Biochemist: The target is a plasmid stabilization protein from Sphingomonadaceae: MRSLRISARAQAQLRKISAYIARESGHRGLADAFRRRLVQKGRRLASFPGTLGTARTDLGPDIRSTPVANYILIFRYTADTVDVLAVLHASCDTIAHFEAG

The starting nanobody, numbered sequentially along its chain, is: QVQLVESGGGLVQAGGSLRLSCAASGRTSSLGAIGWFRQAPGKEREIVGAIYFDFELPYYADSVRGRVTISRDYAQNTVYLQMNSLKPEDTAVYYCAAKRPGSGGTFNSTDGIDYWGQGTQVTVSS

Structural biologist: All the structures and binding effects we discuss are computed predictions, not bench measurements.

Biochemist: The first round mutates the binder with F55R/K99R. F55 in CDR2 rests against target Y20, I21 and F34, while K99 in CDR3 forms a salt bridge with target E24. Is this variant a stronger binder?

Structural biologist: No, it's predicted to be far weaker, and it has no reliable pose. Putting a charge into a hydrophobic patch is a plausible cause, though K99R may contribute.

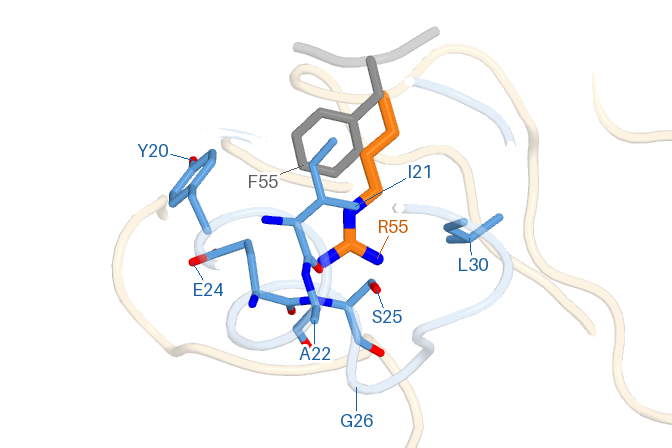
F55R overlaid on the earlier pose near target Y20, I21 and L30, with the old side chain gray, the new one orange and target residues blue. Only one of the repeated predictions is pictured each time, with dashes for its possible hydrogen bonds; the text goes by what most predictions agree on, which may be fewer bonds.

Biochemist: Does F55I, at that same patch, favour binding or disfavour it?

Structural biologist: The prediction favours it, so this becomes the working design. I55 keeps the contacts with target I21 and F34 and the backbone hydrogen bond to R37. Target Y20 loses both its packing here and its hydrogen bond with binder D54, so the compact, branched side chain presumably fits well enough to compensate.

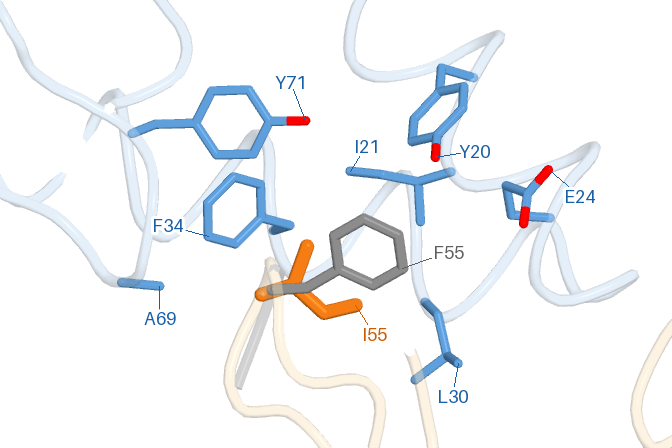
F55I among target Y20, I21, L30 and F34.

Biochemist: Binder E56 pairs with target R37 and touches A69, while binder L57 lies against target A33 and F34. Can I order E56T/L57I without worrying about losing binding?

Structural biologist: No, predicted binding drops. T56 hydrogen-bonds to target R37 but gives up the salt bridge and the A69 contact. I57 keeps its partners and adds target L30, which makes E56T the likelier cause.

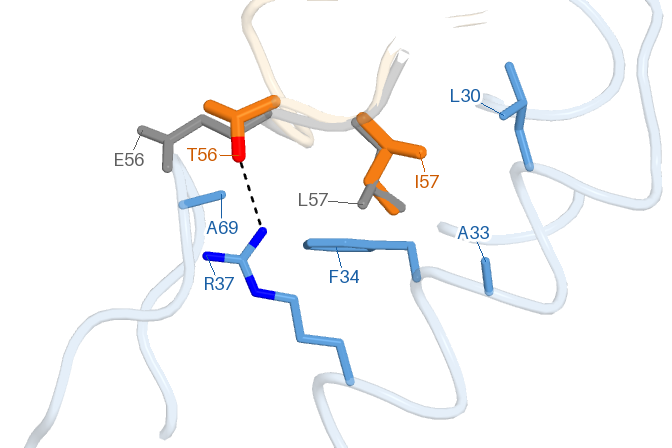
E56T/L57I beside target L30, A33, F34, R37 and A69.

Biochemist: Binder Y52 sits against target S25 and L30, and I55 against target I21 and F34. Is the Y52H/I55V variant a stronger binder?

Structural biologist: No, it's modelled as much weaker. H52 loses target S25, although V55 keeps its contacts and adds target L30. Binder L57, T106 and N108 also lose interactions. Two smaller side chains may fill the interface less well.

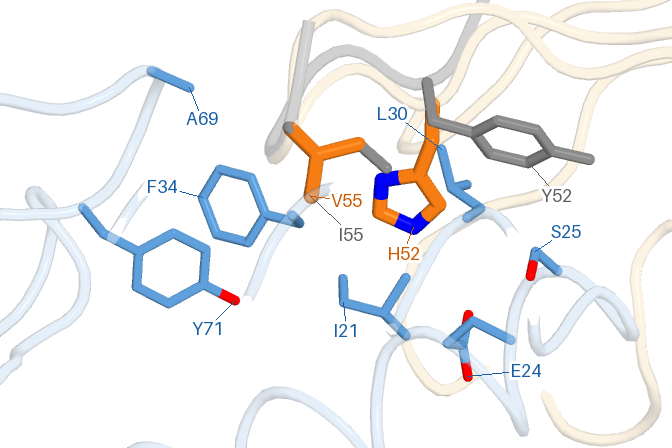
Y52H/I55V near target I21, S25, L30 and F34.

Biochemist: I55F/T106S restores the ring beside target I21 and F34 and trims binder T106, which leans on target S25. Does that favour binding or disfavour it?

Structural biologist: It disfavours it in the prediction. S106 only grazes target residues 23 to 26, and binder D54 regains its bond to target Y20 but stops packing against H89. That fits the earlier preference for isoleucine, though the serine's share is unknown.

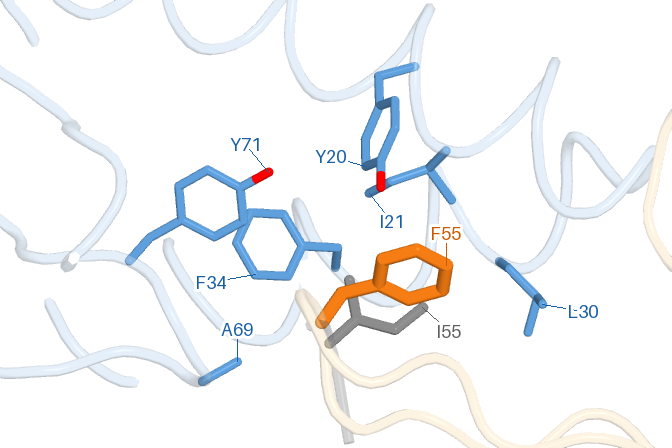
I55F among target Y20, I21, L30 and F34.

Biochemist: Binder F53 just brushes target N70, and binder R100 hardly reaches target E24. Can I order F53Y/R100K without risking binding?

Structural biologist: No, binding is expected to fall sharply. Y53 remains marginal, K100 finds no lasting contact, and binder E56 loses its salt bridge to target R37. The local contacts don't explain so large a drop.

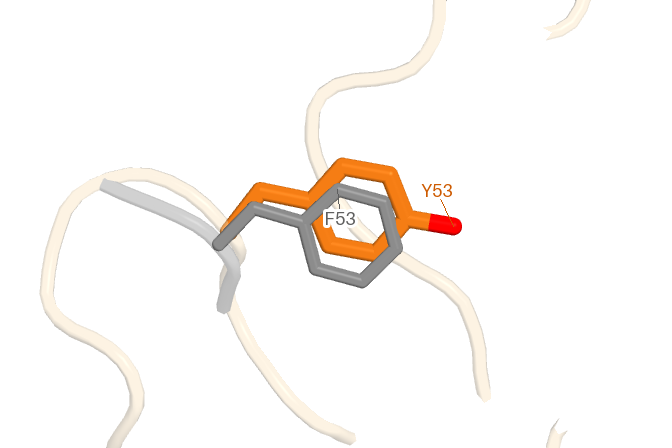
F53Y, with no target residue close enough to be drawn.

Biochemist: In CDR3, P101 skims target Y20 and E24, and T106 rests on target S25. Is P101H/T106V a stronger binder?

Structural biologist: No, its computed binding is far weaker. H101 has no stable partner, and V106 only brushes target S25 and G26. Losing proline's rigidity or threonine's hydroxyl could unsettle the loop.

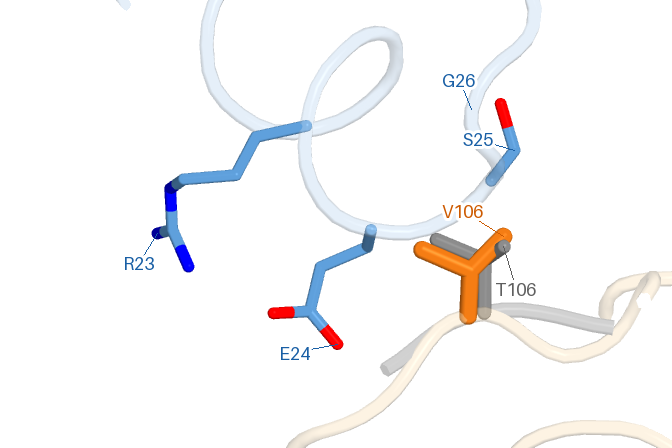
T106V beside target R23, E24, S25 and G26.

Biochemist: Binder L57 contacts target A33 and F34, and the backbone of binder G102 hydrogen-bonds to target E24. Does L57Q/G102S favour binding or disfavour it?

Structural biologist: It strongly disfavours predicted binding. Q57 touches target L30 instead, S102 loses the bond, and binder E56's salt bridge disappears. Glutamine probably suits that hydrophobic helix face poorly, and the loop may need glycine's backbone freedom.

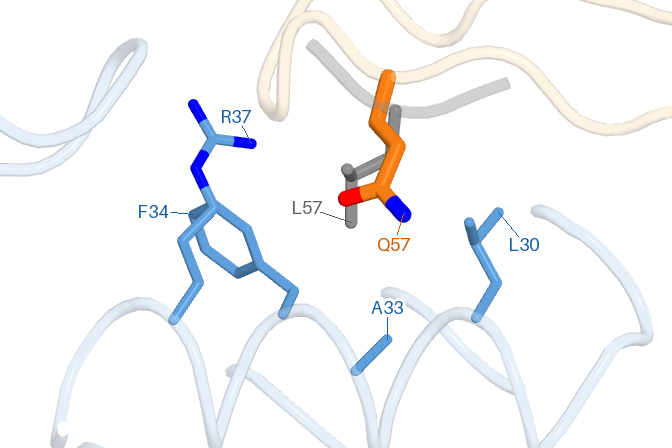
L57Q near target L30, A33, F34 and R37.

Biochemist: Binder Y52 and T106 both touch target S25, and Y52 also meets target L30. Can I order Y52F/T106S without worrying about losing binding?

Structural biologist: Yes, binding is predicted to improve, and both join F55I in the working design. F52 keeps the ring's contacts, while binder S106, F107 and N108 hydrogen-bond to the target backbone at R23, E24 and G26, respectively. Those bonds may outweigh losing E56's salt bridge and N108's bond to target H27. Neither mutation can be credited alone.

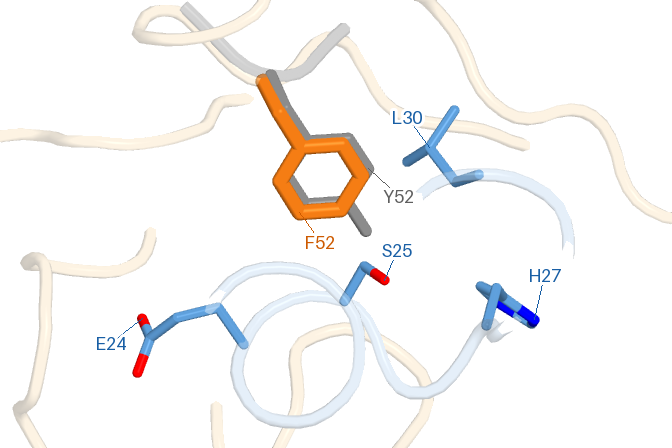
Y52F beside target E24, S25, H27 and L30.

Biochemist: Binder D54 nestles against target N70 and H89 and hydrogen-bonds to both. Is D54E a stronger binder?

Structural biologist: No, it's predicted to be weaker. E54 keeps target H89 and the backbone bond to N70, but loses its other N70 contacts. The charge is unchanged, so the extra methylene probably overshoots.

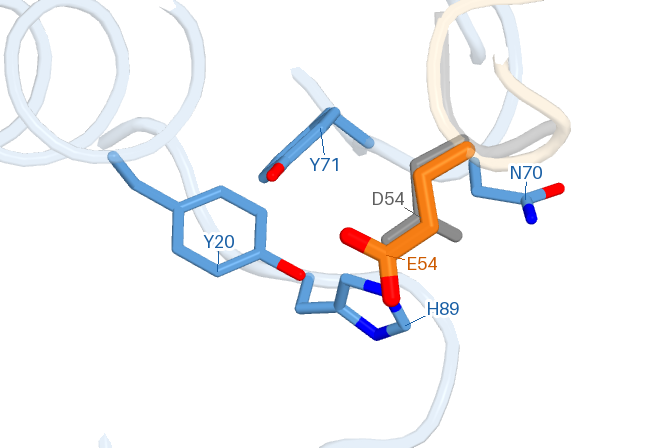
D54E among target Y20, N70, Y71 and H89.

Biochemist: Binder L57 now touches target L30, A33 and F34, and binder F107 bonds backbone to backbone with target E24. Does L57I/F107Y favour binding or disfavour it?

Structural biologist: Neither, the prediction suggests, so the working design stays. Both positions keep their contacts. Isoleucine apparently offers similar hydrophobic packing, and a backbone bond can survive a side-chain swap.

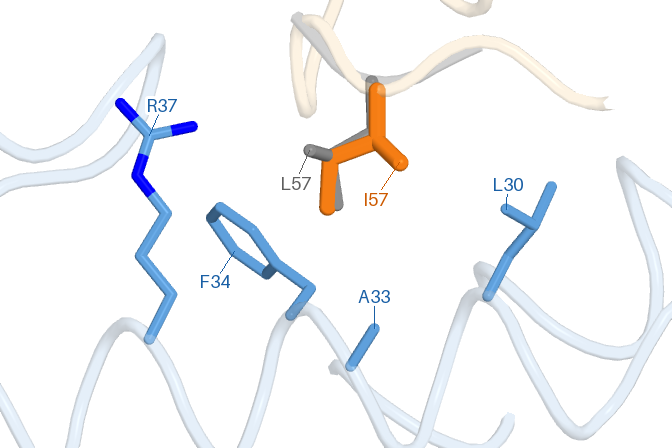
L57I beside target L30, A33, F34 and R37.

Biochemist: Binder F52 covers target S25 and L30, and binder S106 bonds to the backbone of target R23. Can I safely order F52D/S106N?

Structural biologist: No, expect a large loss of binding. No dependable pose emerges, so I can't describe new contacts. Replacing a ring with a charge beside target L30 is probably costly, but N106 could also matter.

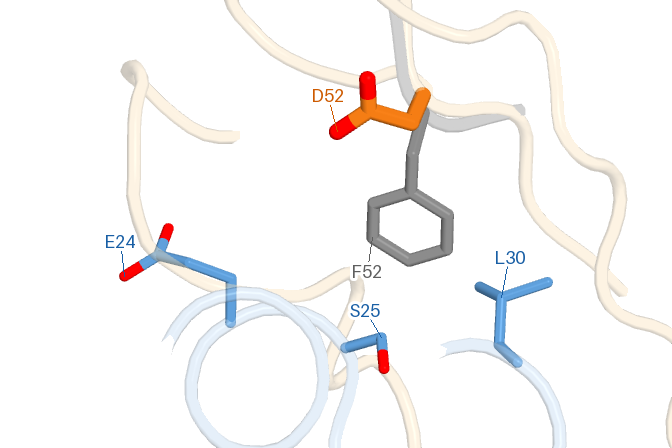
F52D overlaid on the earlier pose near target E24, S25 and L30.

Biochemist: Binder P58 only grazes target L30, and F107 has that backbone bond to target E24. Is P58T/F107M a stronger binder?

Structural biologist: Yes, it's modelled as stronger, and both enter the working design. T58 remains peripheral and M107 keeps the bond. Binder E56 recovers its salt bridge with target R37, while binder S106 loses its bond to target R23. Either mutation might let the loops settle differently.

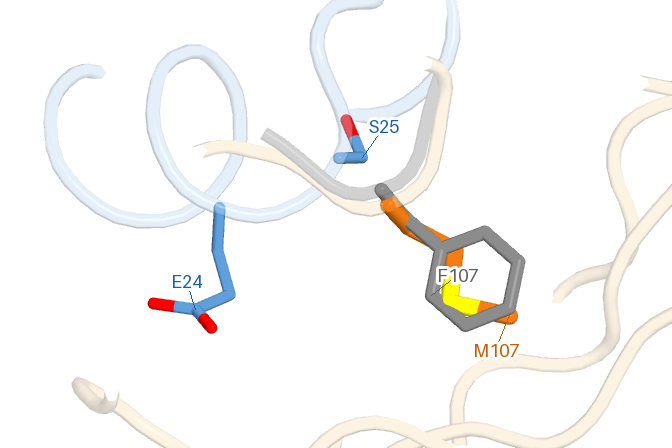
F107M beside target E24 and S25.

Biochemist: Binder Y59 lies against target H27. Does Y59F favour binding or disfavour it?

Structural biologist: Neither, going by the prediction, so Y59 stays. F59 still meets target H27, and binder S106 regains its bond to target R23. The tyrosine hydroxyl seems dispensable.

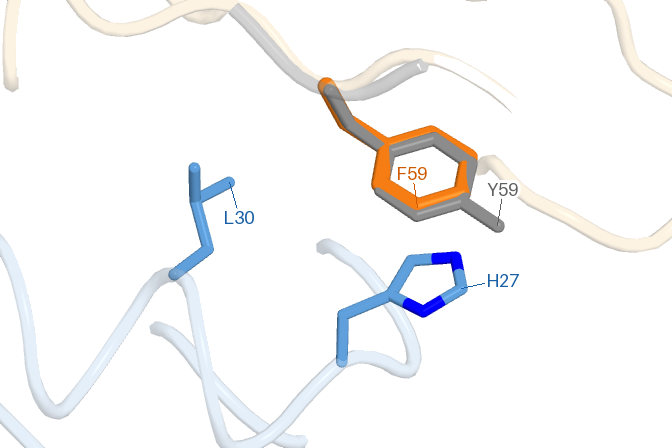
Y59F near target H27 and L30.

Biochemist: Binder I55 contacts target I21 and F34, while T58 scarcely reaches target L30. Can I order I55L/T58L without losing binding?

Structural biologist: No, computed binding falls steeply. Both positions keep the same partners, so the contacts don't explain it. Leucine's different branching at 55 or its bulk at 58 might be responsible.

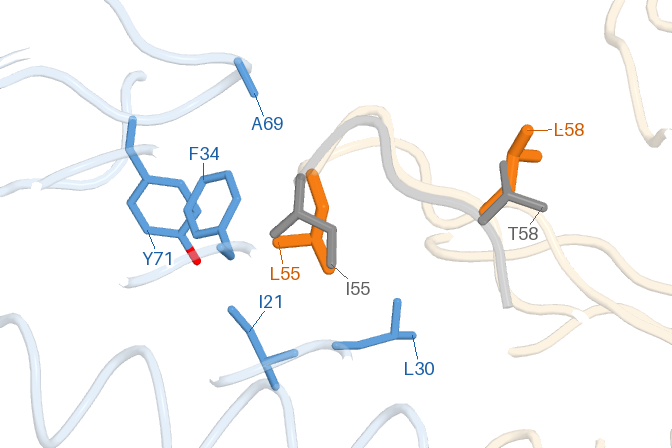
I55L/T58L near target I21, L30 and F34.

Biochemist: Binder F52 rests on target S25 and L30, and Y59 on target H27. Is F52S/Y59W a stronger binder?

Structural biologist: No, it's predicted to be much weaker. S52 makes no persistent contact, while W59 spreads across target S25, H27 and L30. Binder D54 and L57 also lose packing. Tryptophan apparently can't make up for the missing ring at 52.

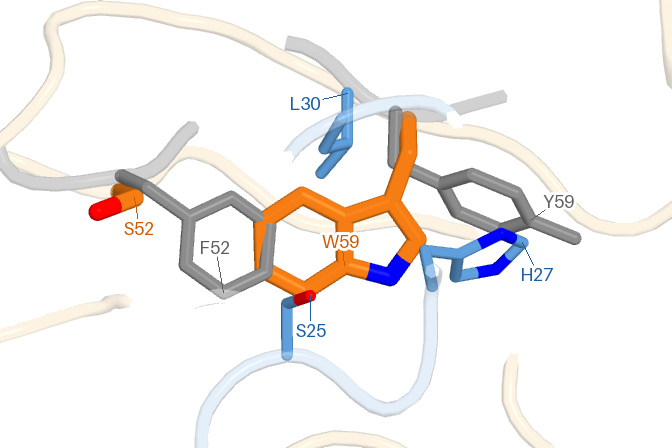
F52S/Y59W beside target S25, H27 and L30.

Biochemist: Starting from those same contacts, does F52W/Y59W favour binding or disfavour it?

Structural biologist: The prediction disfavours it, though less severely. W52 keeps target S25 and L30, and W59 keeps target H27. Since both variants carry W59, a ring at 52 looks preferable to serine, but one or both tryptophans may be too bulky.

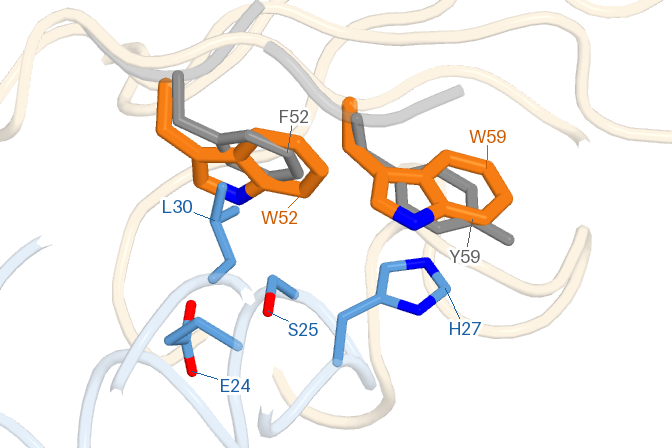
F52W/Y59W near target E24, S25, H27 and L30.

Biochemist: Which design comes out best overall?

Structural biologist: The one carrying Y52F/F55I/P58T/T106S/F107M. It's predicted to bind far better than the start, with moderate confidence in the interface. Its sequence is: QVQLVESGGGLVQAGGSLRLSCAASGRTSSLGAIGWFRQAPGKEREIVGAIFFDIELTYYADSVRGRVTISRDYAQNTVYLQMNSLKPEDTAVYYCAAKRPGSGGSMNSTDGIDYWGQGTQVTVSS

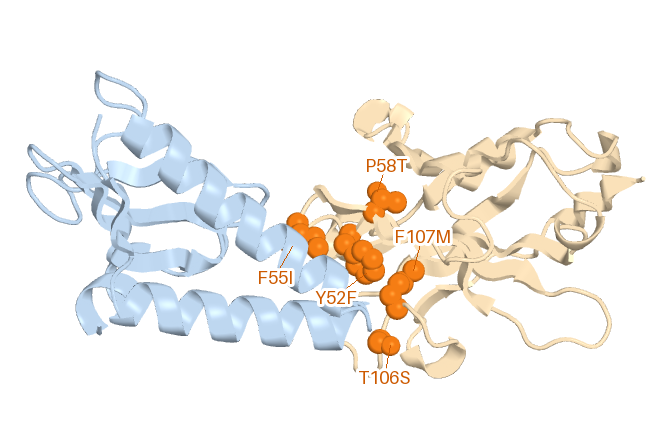
The final complex, with the target pale blue, the binder pale orange and side chains that differ from the start as orange spheres.

Biochemist: So what does this target want from a binder?

Structural biologist: The predictions favour closely fitting hydrophobic side chains in CDR2 against the target's helices: phenylalanine at 52 on target S25 and L30, isoleucine at 55 on target I21 and F34, and leucine, or perhaps isoleucine, at 57 on target L30, A33 and F34. Either tyrosine or phenylalanine at 59 suits target H27.

Around that core, they favour a short aspartate at 54 for target N70 and H89, and probably glutamate at 56 for target R37, although one improvement comes without that salt bridge. CDR3 holds target E24 through K99's charge and the backbones of G102 and M107. Binder F52, T58, S106 and M107 all arrive in paired mutations, so their individual value is uncertain.

The predictions argue against lengthening D54 and, with the same caution about pairs, against charged or polar replacements at 52, 55 and 57, tryptophans at both 52 and 59, and changes across binder residues 99 to 102.